Scientist: A loop tryptophan stands out at this site on the target, a prenyltransferase from Pseudomonadota, flanked by polar and charged residues.

The target sequence is: MHISKKSNSKSIFDKEIYLNFAKYILSCQDKEGGIRWEPDSKLDPWDHIEAAMGLDVLGFEAESKNAYNWLRTYQESDGSWPSLFHSAEINNLKETNFSSYIAVGMWHHFKNFNDKDFLNEFWPVLDAAIEFTLSAQSRHGDFFWAKDSKNWLDDSLKTGCSSIYMSLLCYKKIAKEIDKQDRVSDSQINNLRDCLKNKPLRFDRNWDSKERYSMDWYYPILSGVFSKSESIEIIRDKWDEFVVEGLGCKCVKEEPWVTAAESAELVLALTKIGLNNEAEKILQDTFNLIDDDGLLWTGYVFKDKKFWPVEKPSWTMGAAILAGNSINEFTPSGNFFKF

The starting minibinder is: MVRRIRIEDWGEFYNYGWLNIYFHIEVTDPRGEKSLAHMIVPADAADKPDEEVLERVLKYAEKHDWSYEEALMLFEELKKALREYKRERRRRRR

In silico complex, binder last:
Amino acid sequence: MHISKKSNSKSIFDKEIYLNFAKYILSCQDKEGGIRWEPDSKLDPWDHIEAAMGLDVLGFEAESKNAYNWLRTYQESDGSWPSLFHSAEINNLKETNFSSYIAVGMWHHFKNFNDKDFLNEFWPVLDAAIEFTLSAQSRHGDFFWAKDSKNWLDDSLKTGCSSIYMSLLCYKKIAKEIDKQDRVSDSQINNLRDCLKNKPLRFDRNWDSKERYSMDWYYPILSGVFSKSESIEIIRDKWDEFVVEGLGCKCVKEEPWVTAAESAELVLALTKIGLNNEAEKILQDTFNLIDDDGLLWTGYVFKDKKFWPVEKPSWTMGAAILAGNSINEFTPSGNFFKF
Amino acid sequence: MVRRIRIEDWGEFYNYGWLNIYFHIEVTDPRGEKSLAHMIVPADAADKPDEEVLERVLKYAEKHDWSYEEALMLFEELKKALREYKRERRRRRR
């Protein structure tokens, strides 16, 4: 039975809205398969993979696969990727989450298309990337957030480690699915999860606390670090700090600024733990950031009533597509982020 | 004897949607042994007055048990690095 909802021109149940997001993602994809933030702009591997997952949902299988061809082409000999590609510029920083997230993307692609040949084709890329990532694990269970041209940068991000946790679980599922040697031990995953739950002082040792960012609140839930009951408590505890009624999720708790990607990712966390009414409300509010061209702005500064920054990132559309699929279940990957 | 502090390298990266600068800090003890420290600041620190940069350095030094003298060395090094960053940013028109 279809639940009645308040009418507006931008319904979260309208698949055509998400198709427009996916067509924009395609316009951000270059001839080598790299999905830029905007046409001809910068690229980072994490956002690139999230955008490719959006293409999966809307049936752009070949174009999504081209994103993995791009990853194969630009993989460093140590299995990593530079964290930023801007035109011909790349940086020397290799972020560990950015190297592992291919596991999430590949598992999502498989769950959506049931393409085992895809998993086998890109296994060498994935396995090399996971080998790089595993070399970053400290004796405490957390992962160094990055390696520069000389050294590991000895600190950890709660969001990054949460994402690595999900990536390692996806890697193990891929290895099992195609009968490959699994290089990740259960103790490595368990030590990471234990650190995320029980060793908060391992994070943010060399910079100001990231607790002010909504990602540090919802991303461990999205990644499956906490039980369902623990997750519900965490969401409720800080809801009023980050969620603005009628507008969505703030990126930073003290700033009067809601952002579409963080709102969409919060939706993924909410659907994971069965808070479906809250998820629908957040995504519907997020659709107020859709411009006349049918695309999401990055964010809205509600104190000033202005969209800021002036950009429409491909990965913002990707996050929104994933959120929409978690609510609507348009494809088999609609339950990918759920328990 | 006081350790010597130098910034050897720096680079840009995006963290939580915001541009930041990481700094590669070479620490040389009185015996000449070198070790590595890291500091990260928002990229807009390059546009802040010296007093604000110093506050950031003193906070870093306190957190890492550096002496006040070592903090002042880091402050001078950071000011130079941020000036360099600002010049390079202008060249790249970002």

How do they meet?

Colleague: Every structure and outcome here is predicted rather than measured. That tryptophan is the target's W207. The 94-residue binder lays three strands across a site made mostly of loops, while its second helix meets the target stretch from D204 to D208.

Scientist: What happens with E12→D and I40→V in the binder?

Colleague: Predicted binding is much stronger, and this candidate becomes the current lead. In strand 1, D12 keeps the backbone hydrogen bond to target N91 and adds contact with I90. In strand 3, V40 loses target W145, stays against W207 and gains a backbone-to-backbone hydrogen bond with N206. A smaller side chain may let the backbones approach, though either change could be responsible.

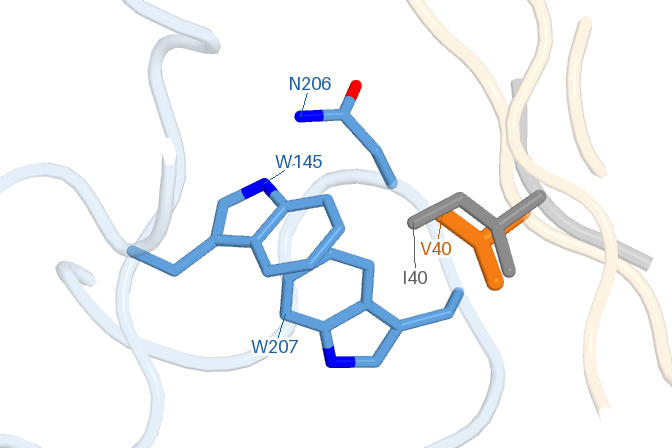
I40→V near target W145, N206 and W207, with the old side chain gray, the new one orange and target residues blue. Here and below, any dashes link polar atoms that lie close in one sampled model; the text goes by what most predictions agree on, which may be fewer bonds.

Scientist: And L36→H in strand 3 with K63→D in helix 2?

Colleague: The calculation strongly disfavors them. L36 rests against target N151, while K63 touches R205 and hydrogen-bonds to the D204 backbone. Neither replacement holds a steady contact. Aspartate lacks lysine's reach and cannot donate that bond, which may be part of the cost.

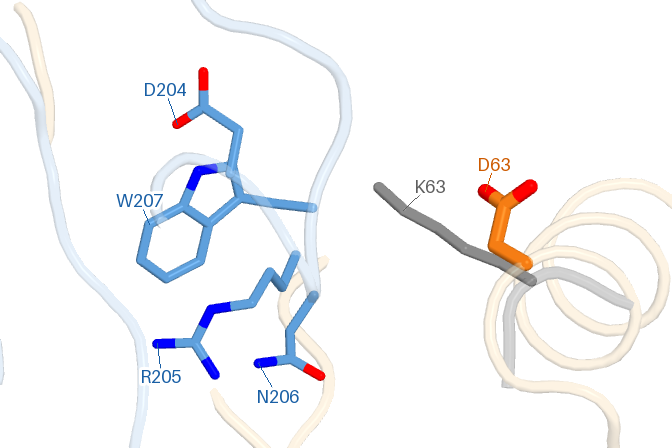
K63→D with target D204, R205, N206 and W207.

Scientist: What about N15→Q in strand 1?

Colleague: It is predicted to bind more tightly and joins the current lead. The hydrogen bond to target K210 persists, and glutamine also lies against L157, W207 and K210. Its extra methylene plausibly supplies that packing, even as binder Y14 loses touch with target W37 and K42.

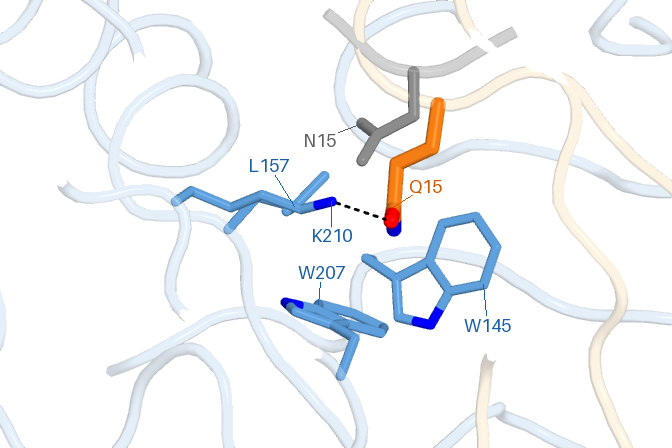
N15→Q with target W145, L157, W207 and K210.

Scientist: How does Y14→N in strand 1 fare alongside R56→M in helix 2?

Colleague: That candidate scores far below the current lead. Y14's contact with target L84 disappears, as does R56's salt bridge to D208, and neither new residue finds a lasting partner. Binder D9 also ends up near the similarly charged target D148. Any of these could contribute.

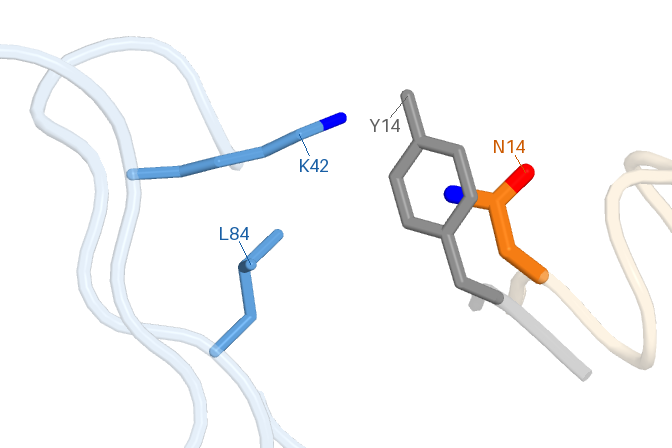
Y14→N with target K42 and L84.

Scientist: What does W18→K do in strand 2?

Colleague: Predicted binding is much weaker. The tryptophan nestles against target Y213, W257 and W308. Lysine instead forms a salt bridge with target E255, but sits near the positive R212. An ion pair beside a like charge seems a poor exchange for burying a ring among aromatics.

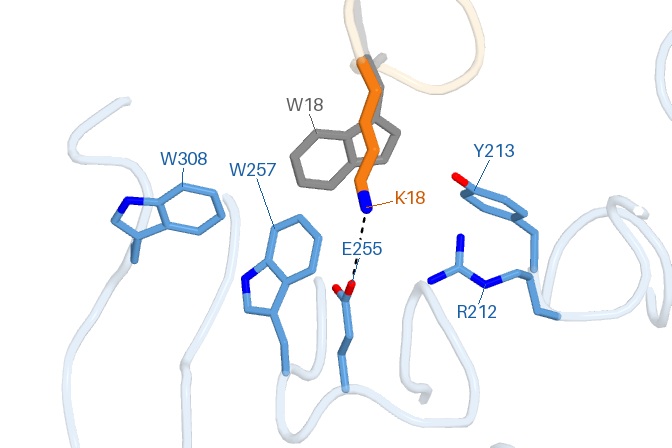
W18→K with target R212, Y213, E255, W257 and W308.

Scientist: Suppose Q15→T comes with H38→R in strand 3?

Colleague: The pair is heavily disfavored by the calculation. In the current lead, Q15 meets target L157, W207 and K210, and H38 fits against L153, D154 and N206. The candidate cannot be placed reliably on the target, so there are no new contacts to explain the result.

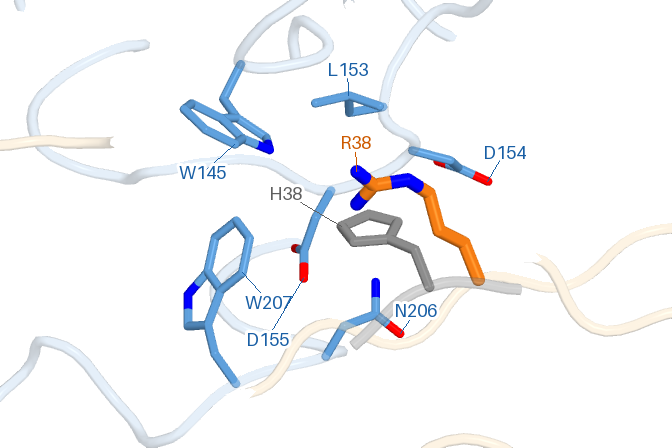
H38→R with target W145, L153, D154, D155, N206 and W207.

Scientist: How about the strand 1 neighbors, F13→L and Y14→E?

Colleague: This candidate is predicted to bind more weakly. L13 still touches target L93 and W145, while E14 trades tyrosine's contact with L84 for a salt bridge to K42. The two rings probably cover this nonpolar surface more fully, but their contributions aren't separated.

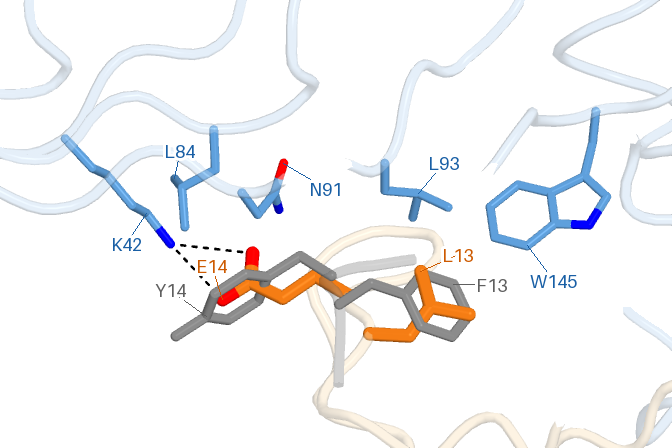
F13→L and Y14→E with target K42, L84, N91, L93 and W145.

Scientist: And R56→M by itself?

Colleague: It scores below the current lead. Uncharged methionine loses the salt bridge to target D208 and gains nothing, suggesting that the charge pair matters. The drop is larger when Y14→N accompanies it, so that change appears to carry its own cost.

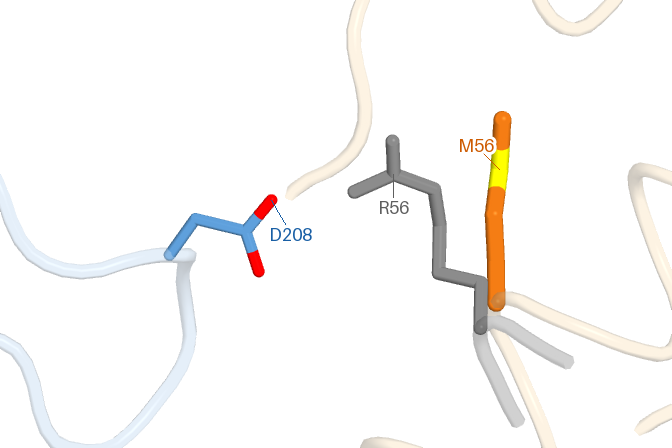
R56→M with target D208.

Scientist: What comes of F13→Y with V40→L?

Colleague: Predicted binding is weaker. Y13 keeps target L93 but loses W145, and binder Y22 also parts from L93. L40 preserves valine's backbone bond to target N206 and its contact with W207. The added hydroxyl may suit the nonpolar patch poorly, although leucine's bulk can't be ruled out.

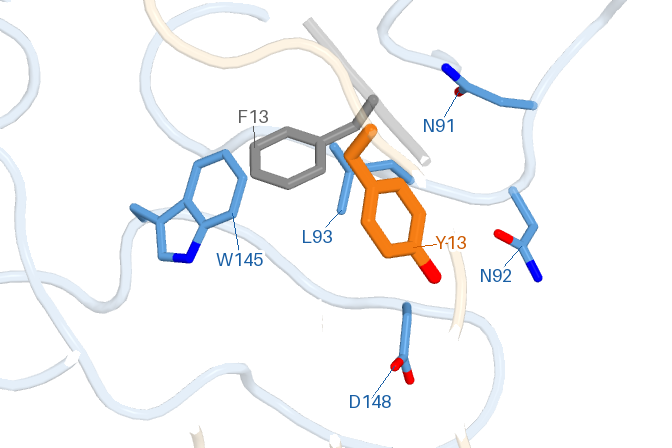
F13→Y with target N91, N92, L93, W145 and D148.

Scientist: What if the reversal Q15→N is paired with H24→N in strand 2?

Colleague: Predicted binding is about the same, so the current lead stays. N15 keeps the hydrogen bond to target K210 but gives up glutamine's packing, and N24 keeps the bond to D148 but leaves N151. Elsewhere, binder Y16 loses target L157, while binder H38 gains contact and a hydrogen bond with W145. The gains and losses may cancel.

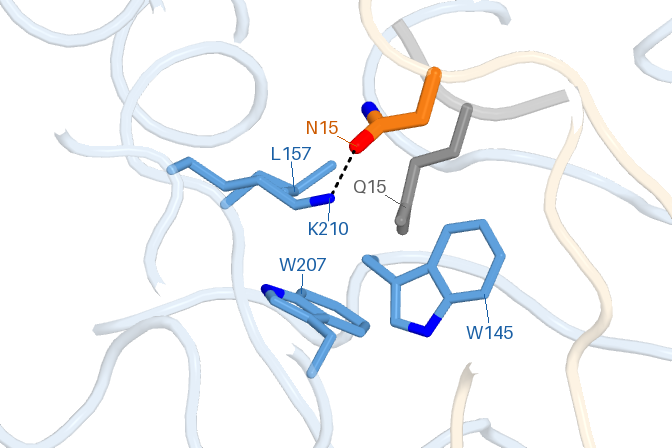
Q15→N with target W145, L157, W207 and K210.

Scientist: Where do D12→S and R56→K land?

Colleague: They score below the current lead. D12 only grazes target N91 in that design, whereas S12 makes a backbone hydrogen bond to it. K56 retains arginine's salt bridge with target D208. These contacts don't account for the decline.

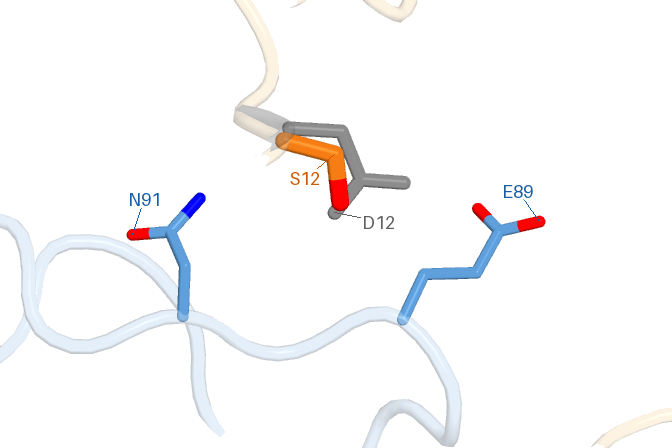
D12→S with target E89 and N91.

Scientist: And Y16→W, in the loop after strand 1, with M39→A in strand 3?

Colleague: The candidate is predicted to bind far more weakly. Y16 sits among target L157, K210, Y213 and M215 and hydrogen-bonds to T159 and D216. Tryptophan keeps much of the packing but makes neither bond, and binder Q15 no longer lies against target K210. Position 39 hardly reaches target N206 either way. Losing the hydroxyl is a likely cause, though alanine could also unsettle the binder's fold.

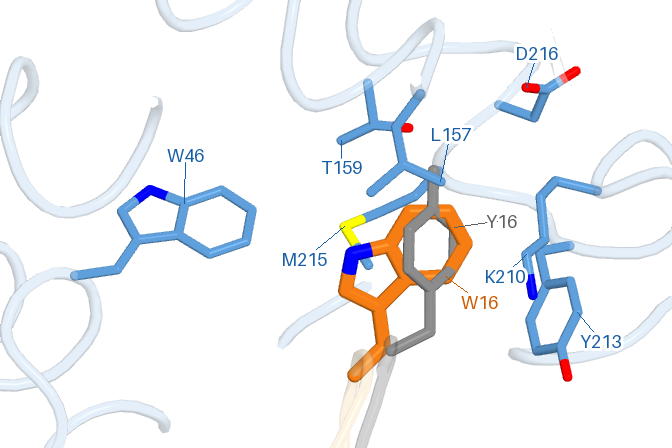
Y16→W with target W46, L157, T159, K210, Y213, M215 and D216.

Scientist: How does H24→N do with M39→I?

Colleague: The calculation favors this pair, and both enter the current lead. N24 holds histidine's hydrogen bond to target D148 while dropping N151, and I39, like methionine, merely brushes N206. No new contact explains the gain. Isoleucine's preference for strands might help, but that change isn't isolated.

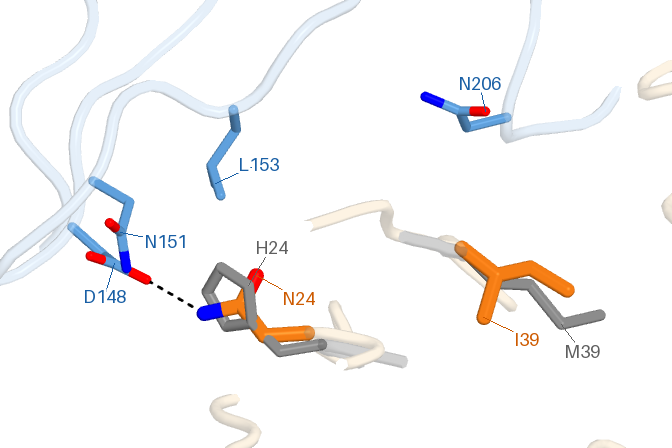
H24→N and M39→I with target D148, N151, L153 and N206.

Scientist: What about W10→T in strand 1 together with W18→M?

Colleague: Predicted binding is far weaker. Position 10 has no stable target contact before or after. M18 only skims target Y213, where tryptophan engages Y213, W257 and W308, and binder H38 loses its contact with D154 and its bond to N206. The missing ring at 18 is a plausible cause, though W10 may support the fold.

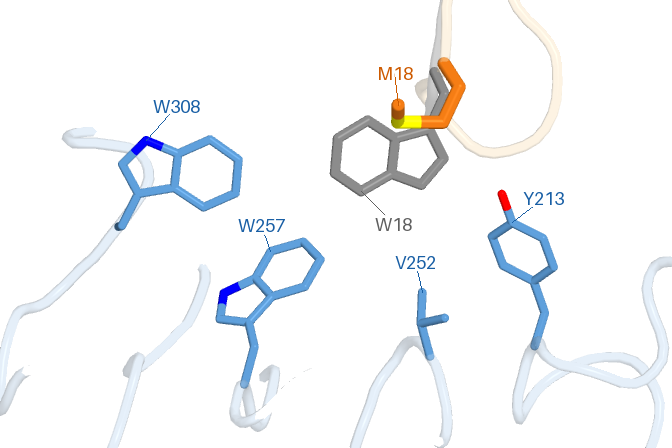
W18→M with target Y213, V252, W257 and W308.

Scientist: And W18→F with M73→Q in helix 3?

Colleague: This candidate is predicted to bind more tightly and becomes the current lead. F18 keeps target Y213 and W257 and exchanges W308 for V252, although binder H38 loses its hydrogen bond to N206. Neither residue at 73 steadily touches the target. Unlike lysine or methionine, phenylalanine preserves an aromatic face, which seems to suit this patch, but Q73 may share the credit.

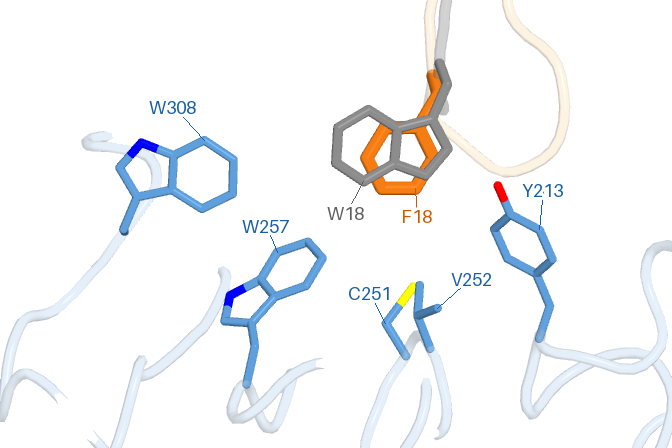
W18→F with target Y213, C251, V252, W257 and W308.

Scientist: Which design comes out best overall?

Colleague: That one, with predicted binding much stronger than at the start. It carries E12→D, N15→Q, W18→F, H24→N, M39→I, I40→V and M73→Q.

Its sequence is: MVRRIRIEDWGDFYQYGFLNIYFNIEVTDPRGEKSLAHIVVPADAADKPDEEVLERVLKYAEKHDWSYEEALQLFEELKKALREYKRERRRRRR

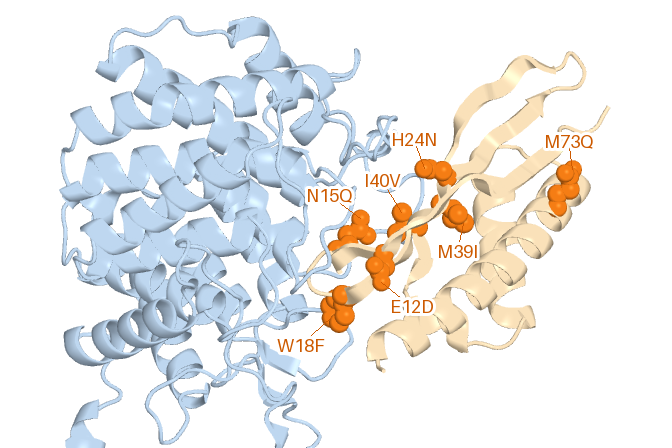
The whole final complex, with the target pale blue, the binder pale orange and side chains that differ from the start as orange spheres.

Scientist: So what does this target want from a binder?

Colleague: The predictions favor aromatic rings across the binder's first two strands and their connecting loop: F13 against target L93 and W145, Y14 against L84, and F18 against Y213, V252 and W257. Y16 offers both a ring and a hydroxyl suited to target T159 and D216. Around these, they favor glutamine at 15 reaching target K210, a hydrogen-bonding side chain at 24 for D148, and compact valine at 40 beside W207, with its backbone paired to N206. Binder L36 and H38 cover target N151 and L153. Helix 2 contributes long, positive side chains, with R56 and K59 at target D208 and K63 at the D204 backbone.

The predictions disfavor neutralizing position 56, and they disfavor candidates that lose a ring at 13, 14 or 18, even when a salt bridge appears instead. Tryptophan at 16, arginine at 38 and aspartate at 63 also deserve caution, though each is seen only alongside another change.